Nanobody variants against bacterial ribosome hibernation promoting factor

The target is bacterial ribosome hibernation promoting factor: MQIKISTRHGHLNEEHQEHIREKAGKLLHFFQRIMMIEVLVDLQNDEKLVEFLVSAEHKHDFVASDRNKDLHAAIDLVLAKLEMQIRKYKEKVQDHRRTPTRGDGDSAPSVDETGGS

The starting nanobody and first reference, numbered sequentially along its chain: QGQLVESGGGLVQPGGSLRLSCADAGSTSSFFLAGWYRQAPGKERELVARILGSSRINYADFVKGRFTISRDNAKSTLYLQMNSLKPEDTAMYYCAKLRGGGGGIDIDYWGQGTRVTVSA

Here is the predicted structure of the unmutated complex.
Amino acid sequence: MQIKISTRHGHLNEEHQEHIREKAGKLLHFFQRIMMIEVLVDLQNDEKLVEFLVSAEHKHDFVASDRNKDLHAAIDLVLAKLEMQIRKYKEKVQDHRRTPTRGDGDSAPSVDETGGS
Amino acid sequence: QGQLVESGGGLVQPGGSLRLSCADAGSTSSFFLAGWYRQAPGKERELVARILGSSRINYADFVKGRFTISRDNAKSTLYLQMNSLKPEDTAMYYCAKLRGGGGGIDIDYWGQGTRVTVSA
């Protein structure tokens, strides 16, 4: 798993970066199929913006954003949203009795005929 | 203070091209989660293209192969290159900053829009 932290309009000190990596790392304990976490921190205003993109196997992504004057609070709010999304996804995945739609559906997509513009 | 300003719209012939630009007037914008939407008269606003994070891009089915979303982080600008335009592409085009909520991807805020008219 990779964690990429990007900062705009300022710099994160080592303590904040380590805090973000530690908090992000806890998401892996909730969902081991996480492949990469991208974090953006924008420090331009009194309200810091924190955004996470969590990329999991099978093209499943979890995205959360929040703003707060306290950077630690913004991070915690984002993580709470991500944990909620991950729990919902794990419930769906663990329900193996919900079979996908039959894979032999005959409804060919009516594509092409790109004539006629 | 997030205020998105689109530009680059106009009148163009079928088959023509336009390049839309979107800048944040407050210069606070990161286009980490962002997209282009459009709304034709009497229709609902619909996704055209979006960027998530560093490289995740999604296009609406009707756009595939004709439009390209990109951004320039140094200039804090989001772009939509539109080629092979058709009359049905006529709409107001909106830049949007996205956010992640508890239920998925939502709109954080919209730009004011730029008009694209494709007419012979």

All structures and outcomes here come from computation, not from experiment.

The first mutant is R99H/D108E. In the nanobody's CDR3 loop, R99 grazes target S65 and D108 forms a salt bridge with target R67. Which direction does predicted binding move? Upward, and this mutant becomes the reference. H99 and E108 keep those contacts, while binder S30 now meets target R8 and binder K97 pairs with target E51. Glutamate's longer reach may suit R67, but neither replacement is tested alone.

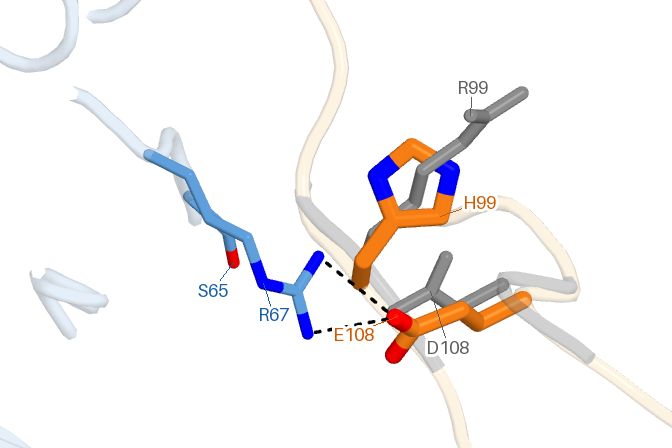
R99H/D108E near target S65 and R67, with old side chains gray, new ones orange and target residues blue. Here and below, any dashes link polar atoms that lie close in one sampled model; some don't hold up in repeat predictions, and the text doesn't count them.

G100V replaces a CDR3 glycine whose backbone hydrogen-bonds to target S65, including to its backbone. What is the predicted effect on binding? Negative, and heavily so. The mutant cannot be placed reliably on the target. Such close backbone pairing probably needs glycine's small size or its freedom to bend.

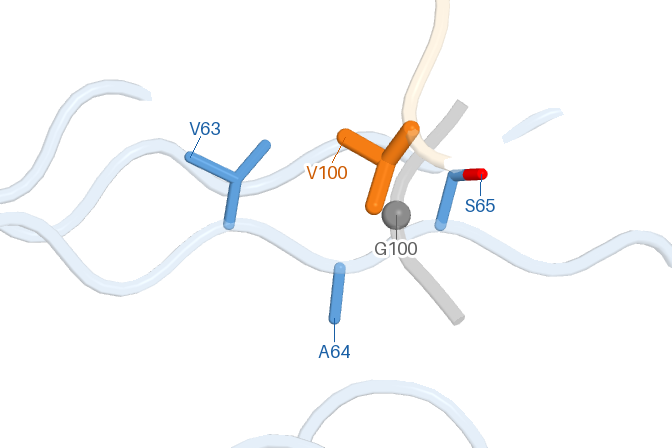
G100V beside target V63, A64 and S65.

R56N/L98N changes CDR2's R56, which lies against target D61 in a salt bridge, and CDR3's L98, which brushes target E51. How does affinity change? It is predicted to fall sharply. N56 hydrogen-bonds to D61 and N98 to target S65, but the nanobody shifts, parting its F32 from target L53 and its K97 from E51. A neutral amide may be a poor substitute for the charge pair, though L98N could share the blame.

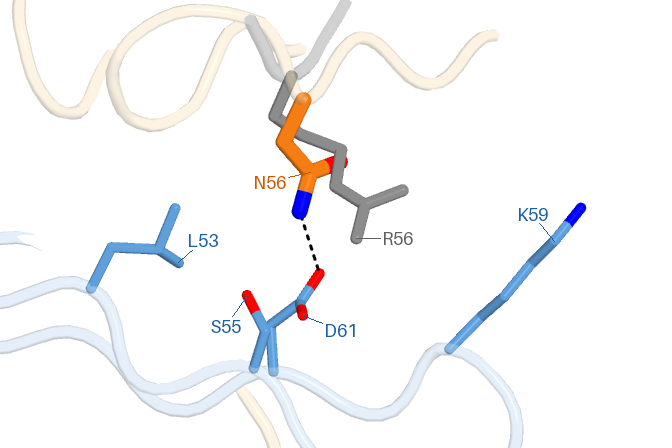
R56N with target L53, S55, K59 and D61.

D106E lengthens a CDR3 acid that has no lasting contact with the target. Does it do anything to binding at all? Yes, it is predicted to strengthen it, and E106 joins the reference. The new residue finds no steady partner either, and binder S30 leaves target R8. The contacts do not explain this gain.

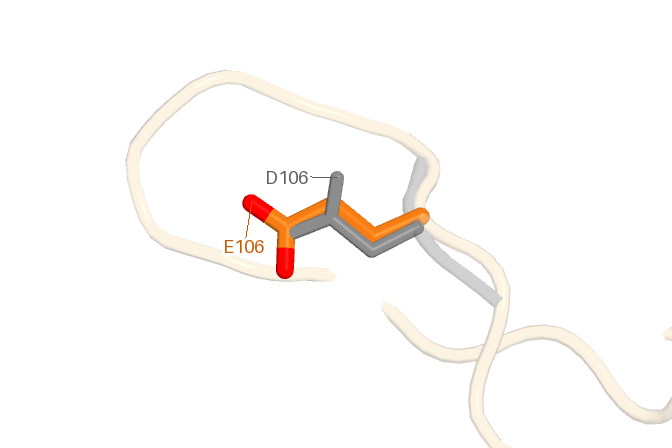
D106E, with no target residue near enough to draw.

R56K/E108K alters the binder's salt bridges from R56 to target D61 and from E108 to target R67. Which way does modelled binding go? Steeply downward. K56 preserves the bridge to D61, whereas K108 puts a positive charge beside R67. Repulsion there is the likeliest cause, although lysine may also be an imperfect stand-in at 56.

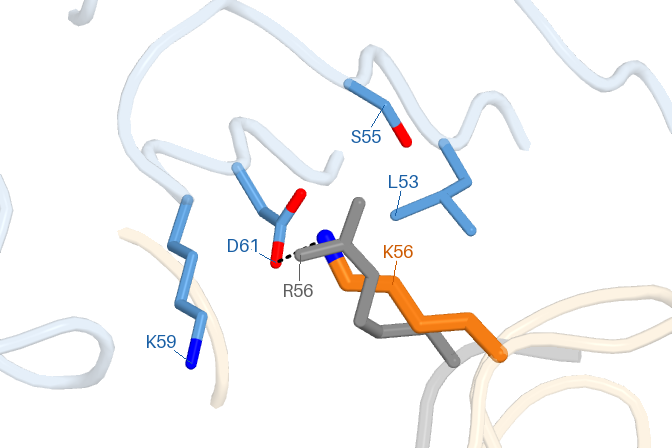
R56K with target L53, S55, K59 and D61.

G102Y/E108D enlarges a CDR3 glycine that skims target K81, M84 and Q85, and shortens the acid paired with target R67. What is the computed effect on binding? Neutral, so the reference stays. In a shifted pose, Y102 rests on K81 and M84 of the target helix, while D108 hardly reaches R67. Added packing may offset the lost salt bridge.

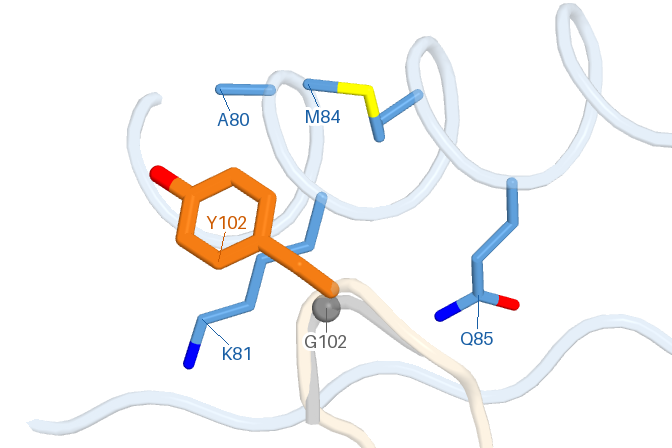
G102Y beside target A80, K81, M84 and Q85.

G101A/I105V also lies in CDR3, where the G101 backbone hydrogen-bonds to target Q85 and I105 sits against target V63. What happens to affinity? The prediction is that it drops. Both contacts survive, so they offer no clear explanation. Alanine might restrict the loop, or the shorter valine might cover V63 less well.

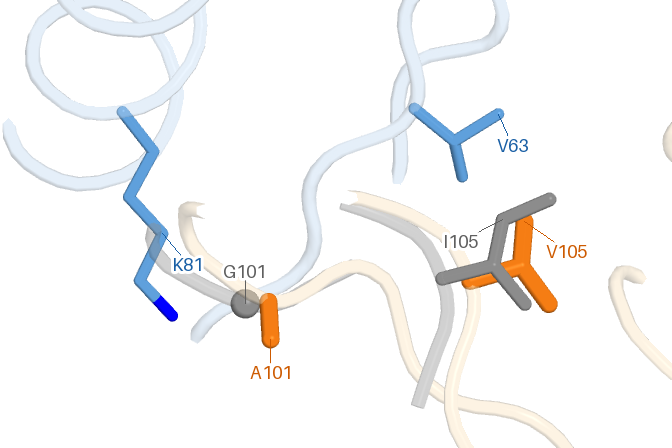
G101A/I105V with target V63 and K81.

S30N/H99R changes CDR1's S30, in glancing contact with target R8, L40 and D42, and CDR3's H99, which grazes target E51 and S65. Does binding respond at all? Yes, it strengthens in the model, and both replacements enter the reference. N30 settles against L40, and binder R56 gains a hydrogen bond to target S55. The restored R99 sits near the like charge of target K81, so the fuller contact at 30 seems the likelier benefit, though it is not tested separately.

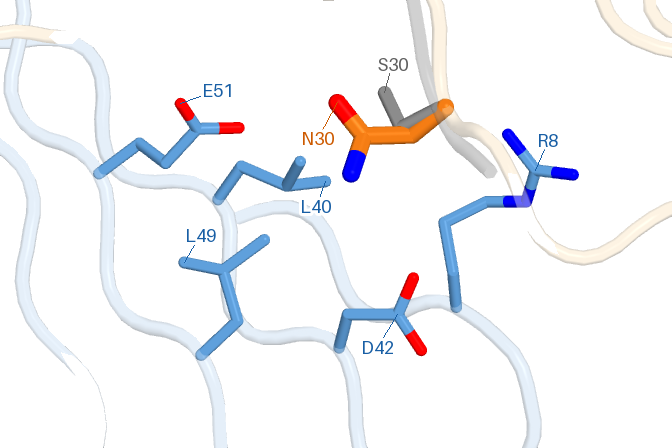
S30N among target R8, L40, D42, L49 and E51.

N30W/S54G replaces the binder asparagine resting on target L40 and a CDR2 serine that hydrogen-bonds to target E38 through both backbone and side chain. In which direction does predicted binding move? Far downward. W30 lies against target R8 and L40, and G54 keeps only the backbone bond. The pose shifts, binder T28 trades target Q44 for a hydrogen bond to target H9, and binder K97 loses its bridge to target E51. The bulky ring, the missing hydroxyl or both could be responsible.

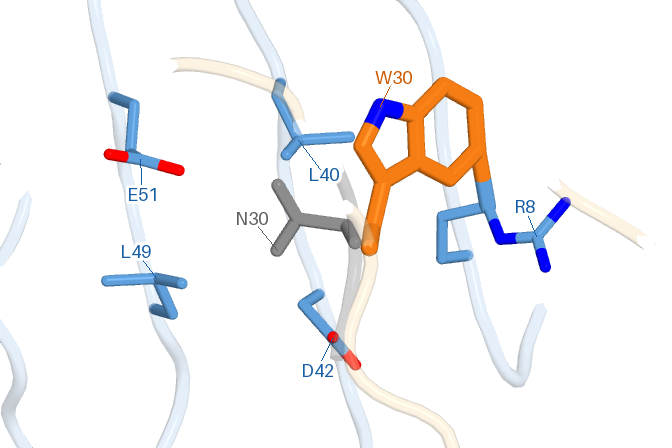
N30W among target R8, L40, D42, L49 and E51.

F32L/E106K changes the CDR1 ring that covers target E38, L40, E51 and L53, and reverses the charge of binder E106, which has no steady partner. What word describes the expected effect on binding? Negative, by a wide margin. No dependable model of the complex emerges. Leucine may not span this patch of the target's sheet as a flat ring does, but the charge reversal may matter too.

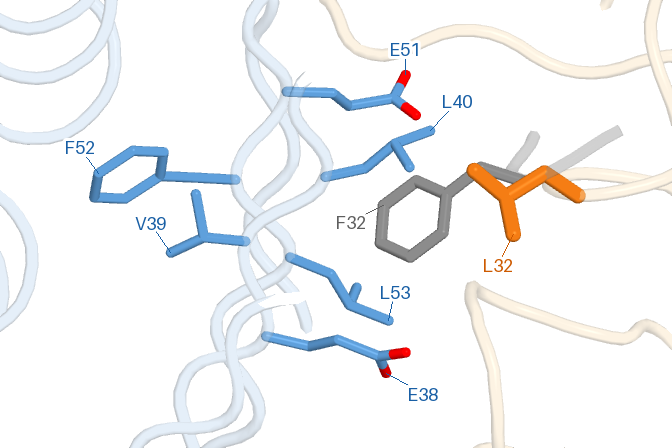
F32L with target E38, L40, E51, L53 and their neighbours.

L33Q/L52R puts polar side chains in place of CDR1's L33, which contacts target E51 and V63, and CDR2's L52, which contacts target L53. How does this change affinity? It is expected to lower it greatly. The nanobody adopts a different pose, with both new residues against V63 and Q33 hydrogen-bonded to target S65. The leucines probably help seat the nanobody by covering nonpolar surface, where polar groups are costly to bury.

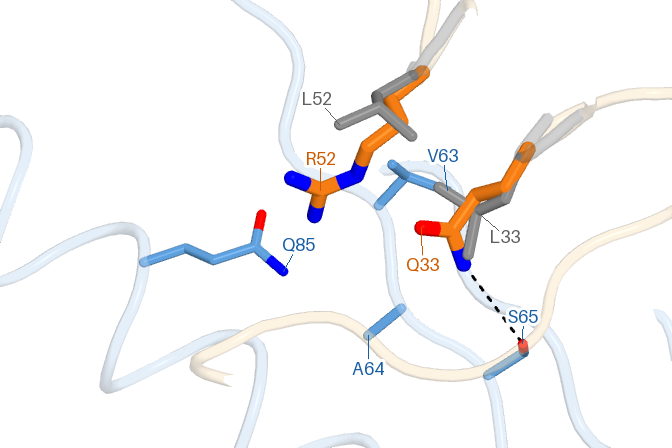
L33Q/L52R near target V63, A64, S65 and Q85, with the old binder laid onto the new pose.

G53R adds a long, charged side chain where CDR2 only brushes target E38 and L53. Does it make any difference to binding? Yes, predicted binding is much weaker. Binder R53 reaches target L53, but the nanobody moves, and its T28, N30 and F32 lose their packing against target Q44, L40 and L53, respectively. There seems to be too little room for arginine in the reference pose.

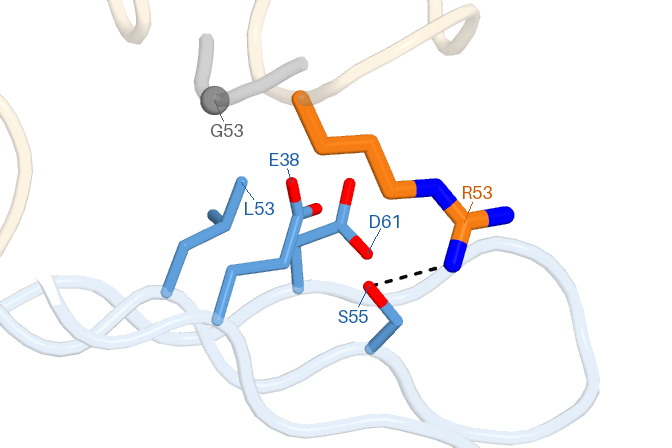
G53R with target E38, L53, S55 and D61.

T28F swaps a CDR1 threonine leaning on target Q44 for an aromatic ring. Where does computed binding move? Nowhere much; it stays about flat, and the reference keeps T28. F28 hydrogen-bonds to Q44 through its backbone, suggesting that the ring itself adds little.

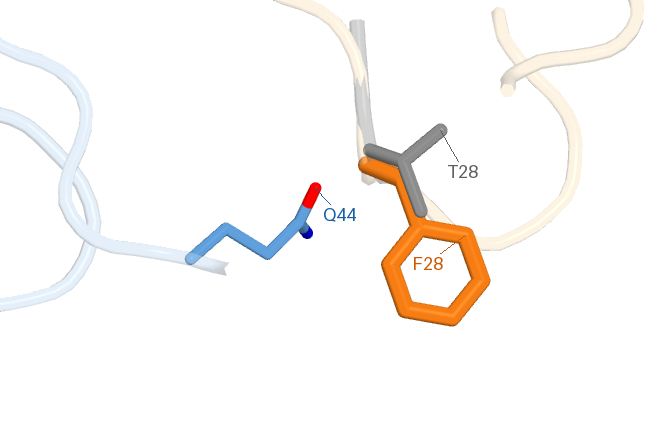
T28F beside target Q44.

S29W/F32K changes two CDR1 residues: S29 lightly touches target R8, and F32 spans target E38, L40, E51 and L53. What is the modelled effect on binding? Negative, and severely so. No bound arrangement is predicted with confidence. Although lysine might seem to suit the two acids, it probably cannot replace the ring over the two leucines. That agrees with the F32L mutant, though in both cases a second replacement clouds the cause.

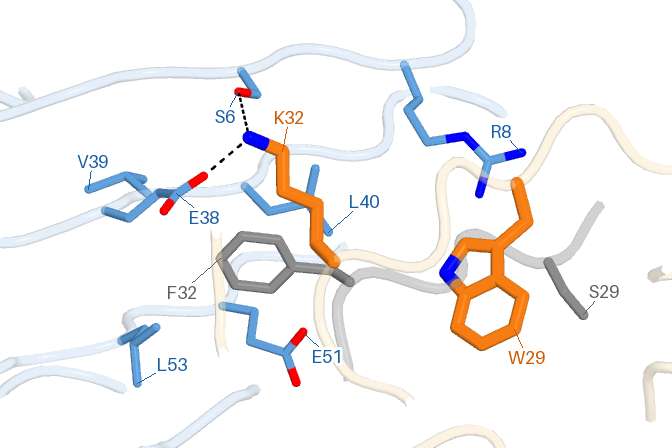
S29W/F32K with target R8, E38, L40, E51, L53 and nearby residues.

I107L/E108D alters CDR3 where I107 rests on target G115 and E108 pairs with target R67. How does affinity respond? It is predicted to decline. Neither new residue holds a steady contact, the pose shifts, and binder K97 separates from target E51. As in G102Y/E108D, aspartate may reach R67 less easily, and here no new packing compensates. The altered branching at 107 may also contribute.

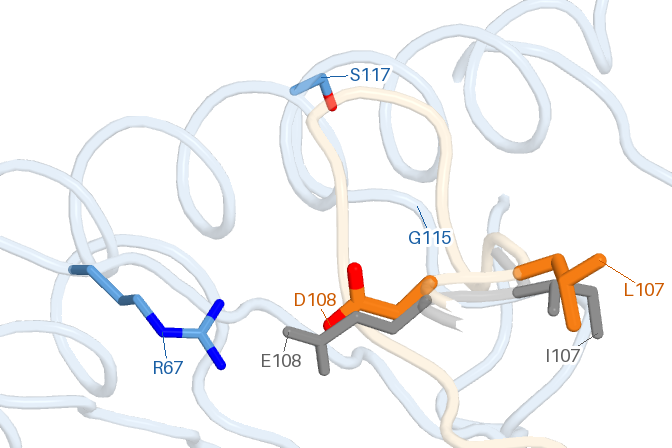
I107L/E108D with target R67, G115 and S117.

R50Y/E106Y places tyrosines at CDR2's R50, which grazes target V111 and E113, and at CDR3's E106, which lacks a regular partner. Does this do anything to binding? Yes, the model has it weakening. Y50 hydrogen-bonds to the backbone of target S107 and lies along target S107, A108 and P109, while Y106 meets target D112. In the shifted pose, binder Y37 contacts V111, and binder L98 and I105 contact P109. These additions all involve the target's tail, which may be flexible and costly to hold still.

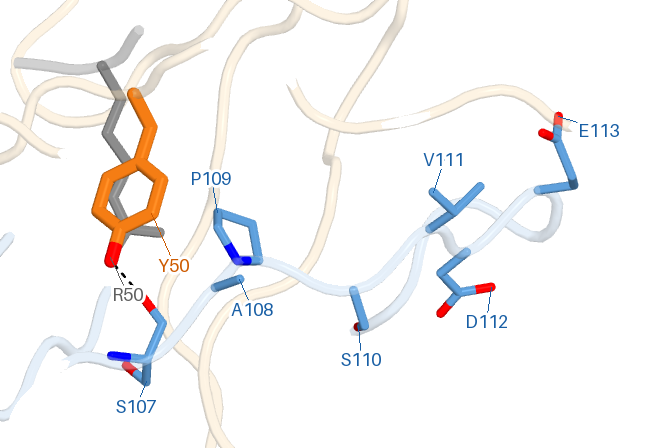
R50Y alongside target residues S107 through E113.

R56Q/G101P replaces the binder arginine that engages target S55 and D61, and the glycine whose backbone bonds to target Q85. Which direction does expected binding take? Sharply downward. The prediction yields no trustworthy pose. Glutamine lacks the charge for a salt bridge, and proline constrains the backbone and removes its amide hydrogen, so either could account for the loss.

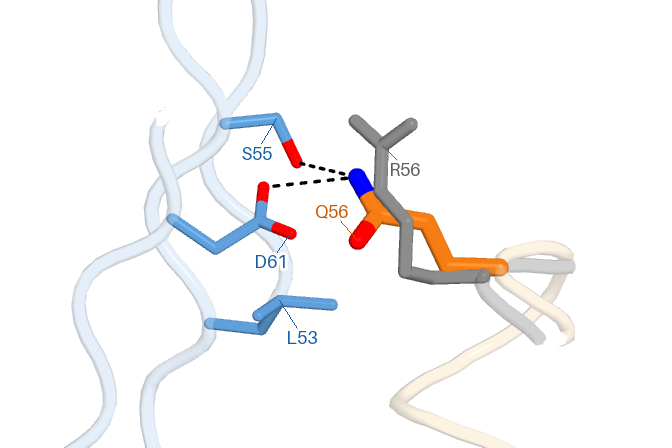
R56Q with target L53, S55 and D61.

T28I makes the CDR1 residue against target Q44 nonpolar while keeping it branched. How does that change affinity? It is predicted to leave it about the same, so the reference stands. I28 still leans on Q44, while binder R56 loses its hydrogen bond to target S55. Together with T28F, this suggests a tolerant position.

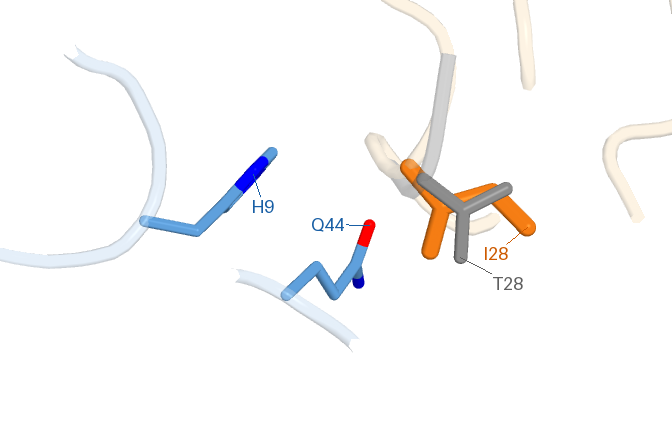
T28I near target H9 and Q44.

The best design overall is the reference reached with S30N/H99R. It differs from the start by S30N/D106E/D108E, since position 99 has returned to arginine. It is predicted to bind far better than the start, and its interface is modelled with confidence.

Its sequence is: QGQLVESGGGLVQPGGSLRLSCADAGSTSNFFLAGWYRQAPGKERELVARILGSSRINYADFVKGRFTISRDNAKSTLYLQMNSLKPEDTAMYYCAKLRGGGGGIEIEYWGQGTRVTVSA

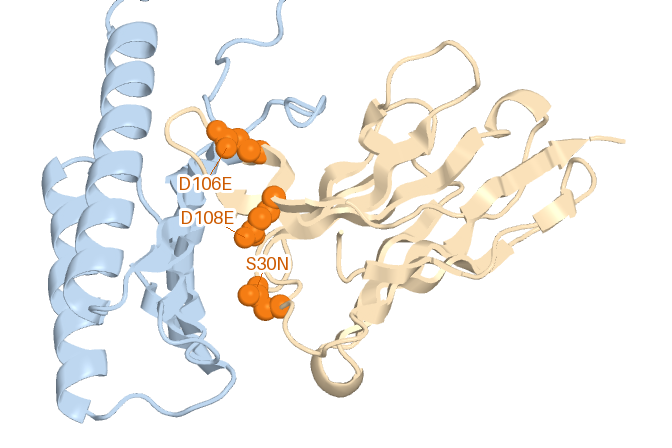
The whole final complex, with the target pale blue, the nanobody pale orange and side chains that differ from the start as orange spheres.

The predictions favor a binder that covers the nonpolar side chains on this target's strands. That means an aromatic F32 over target L40 and L53, aliphatic L33 and I105 on target V63, and L52 on target L53, with a modestly sized N30 beside target L40. Around this patch they favor complementary charges: binder R56 with target D61, binder K97 with target E51, and binder E108 with target R67. Hydrogen bonds complete the interface, from binder S54 to target E38 and from the backbones of binder G100 and G101 to target S65 and Q85. Glutamate is preferred to aspartate at binder 106 for no visible reason, while binder 28 accepts threonine, isoleucine or phenylalanine.

The clearest things to avoid in the binder, each tested alone, are valine at 100 and arginine at 53, where glycine appears to allow a close approach. With less certainty about individual causes, the paired replacements argue against losing the ring at 32, neutralizing 56, placing a positive charge at 108, making 33 and 52 polar, dropping the hydroxyl at 54 or stiffening 101. Extra contacts with the target's tail bring no predicted gain in binding in the R50Y/E106Y mutant, and none of the mutants that shift the pose improves on its reference.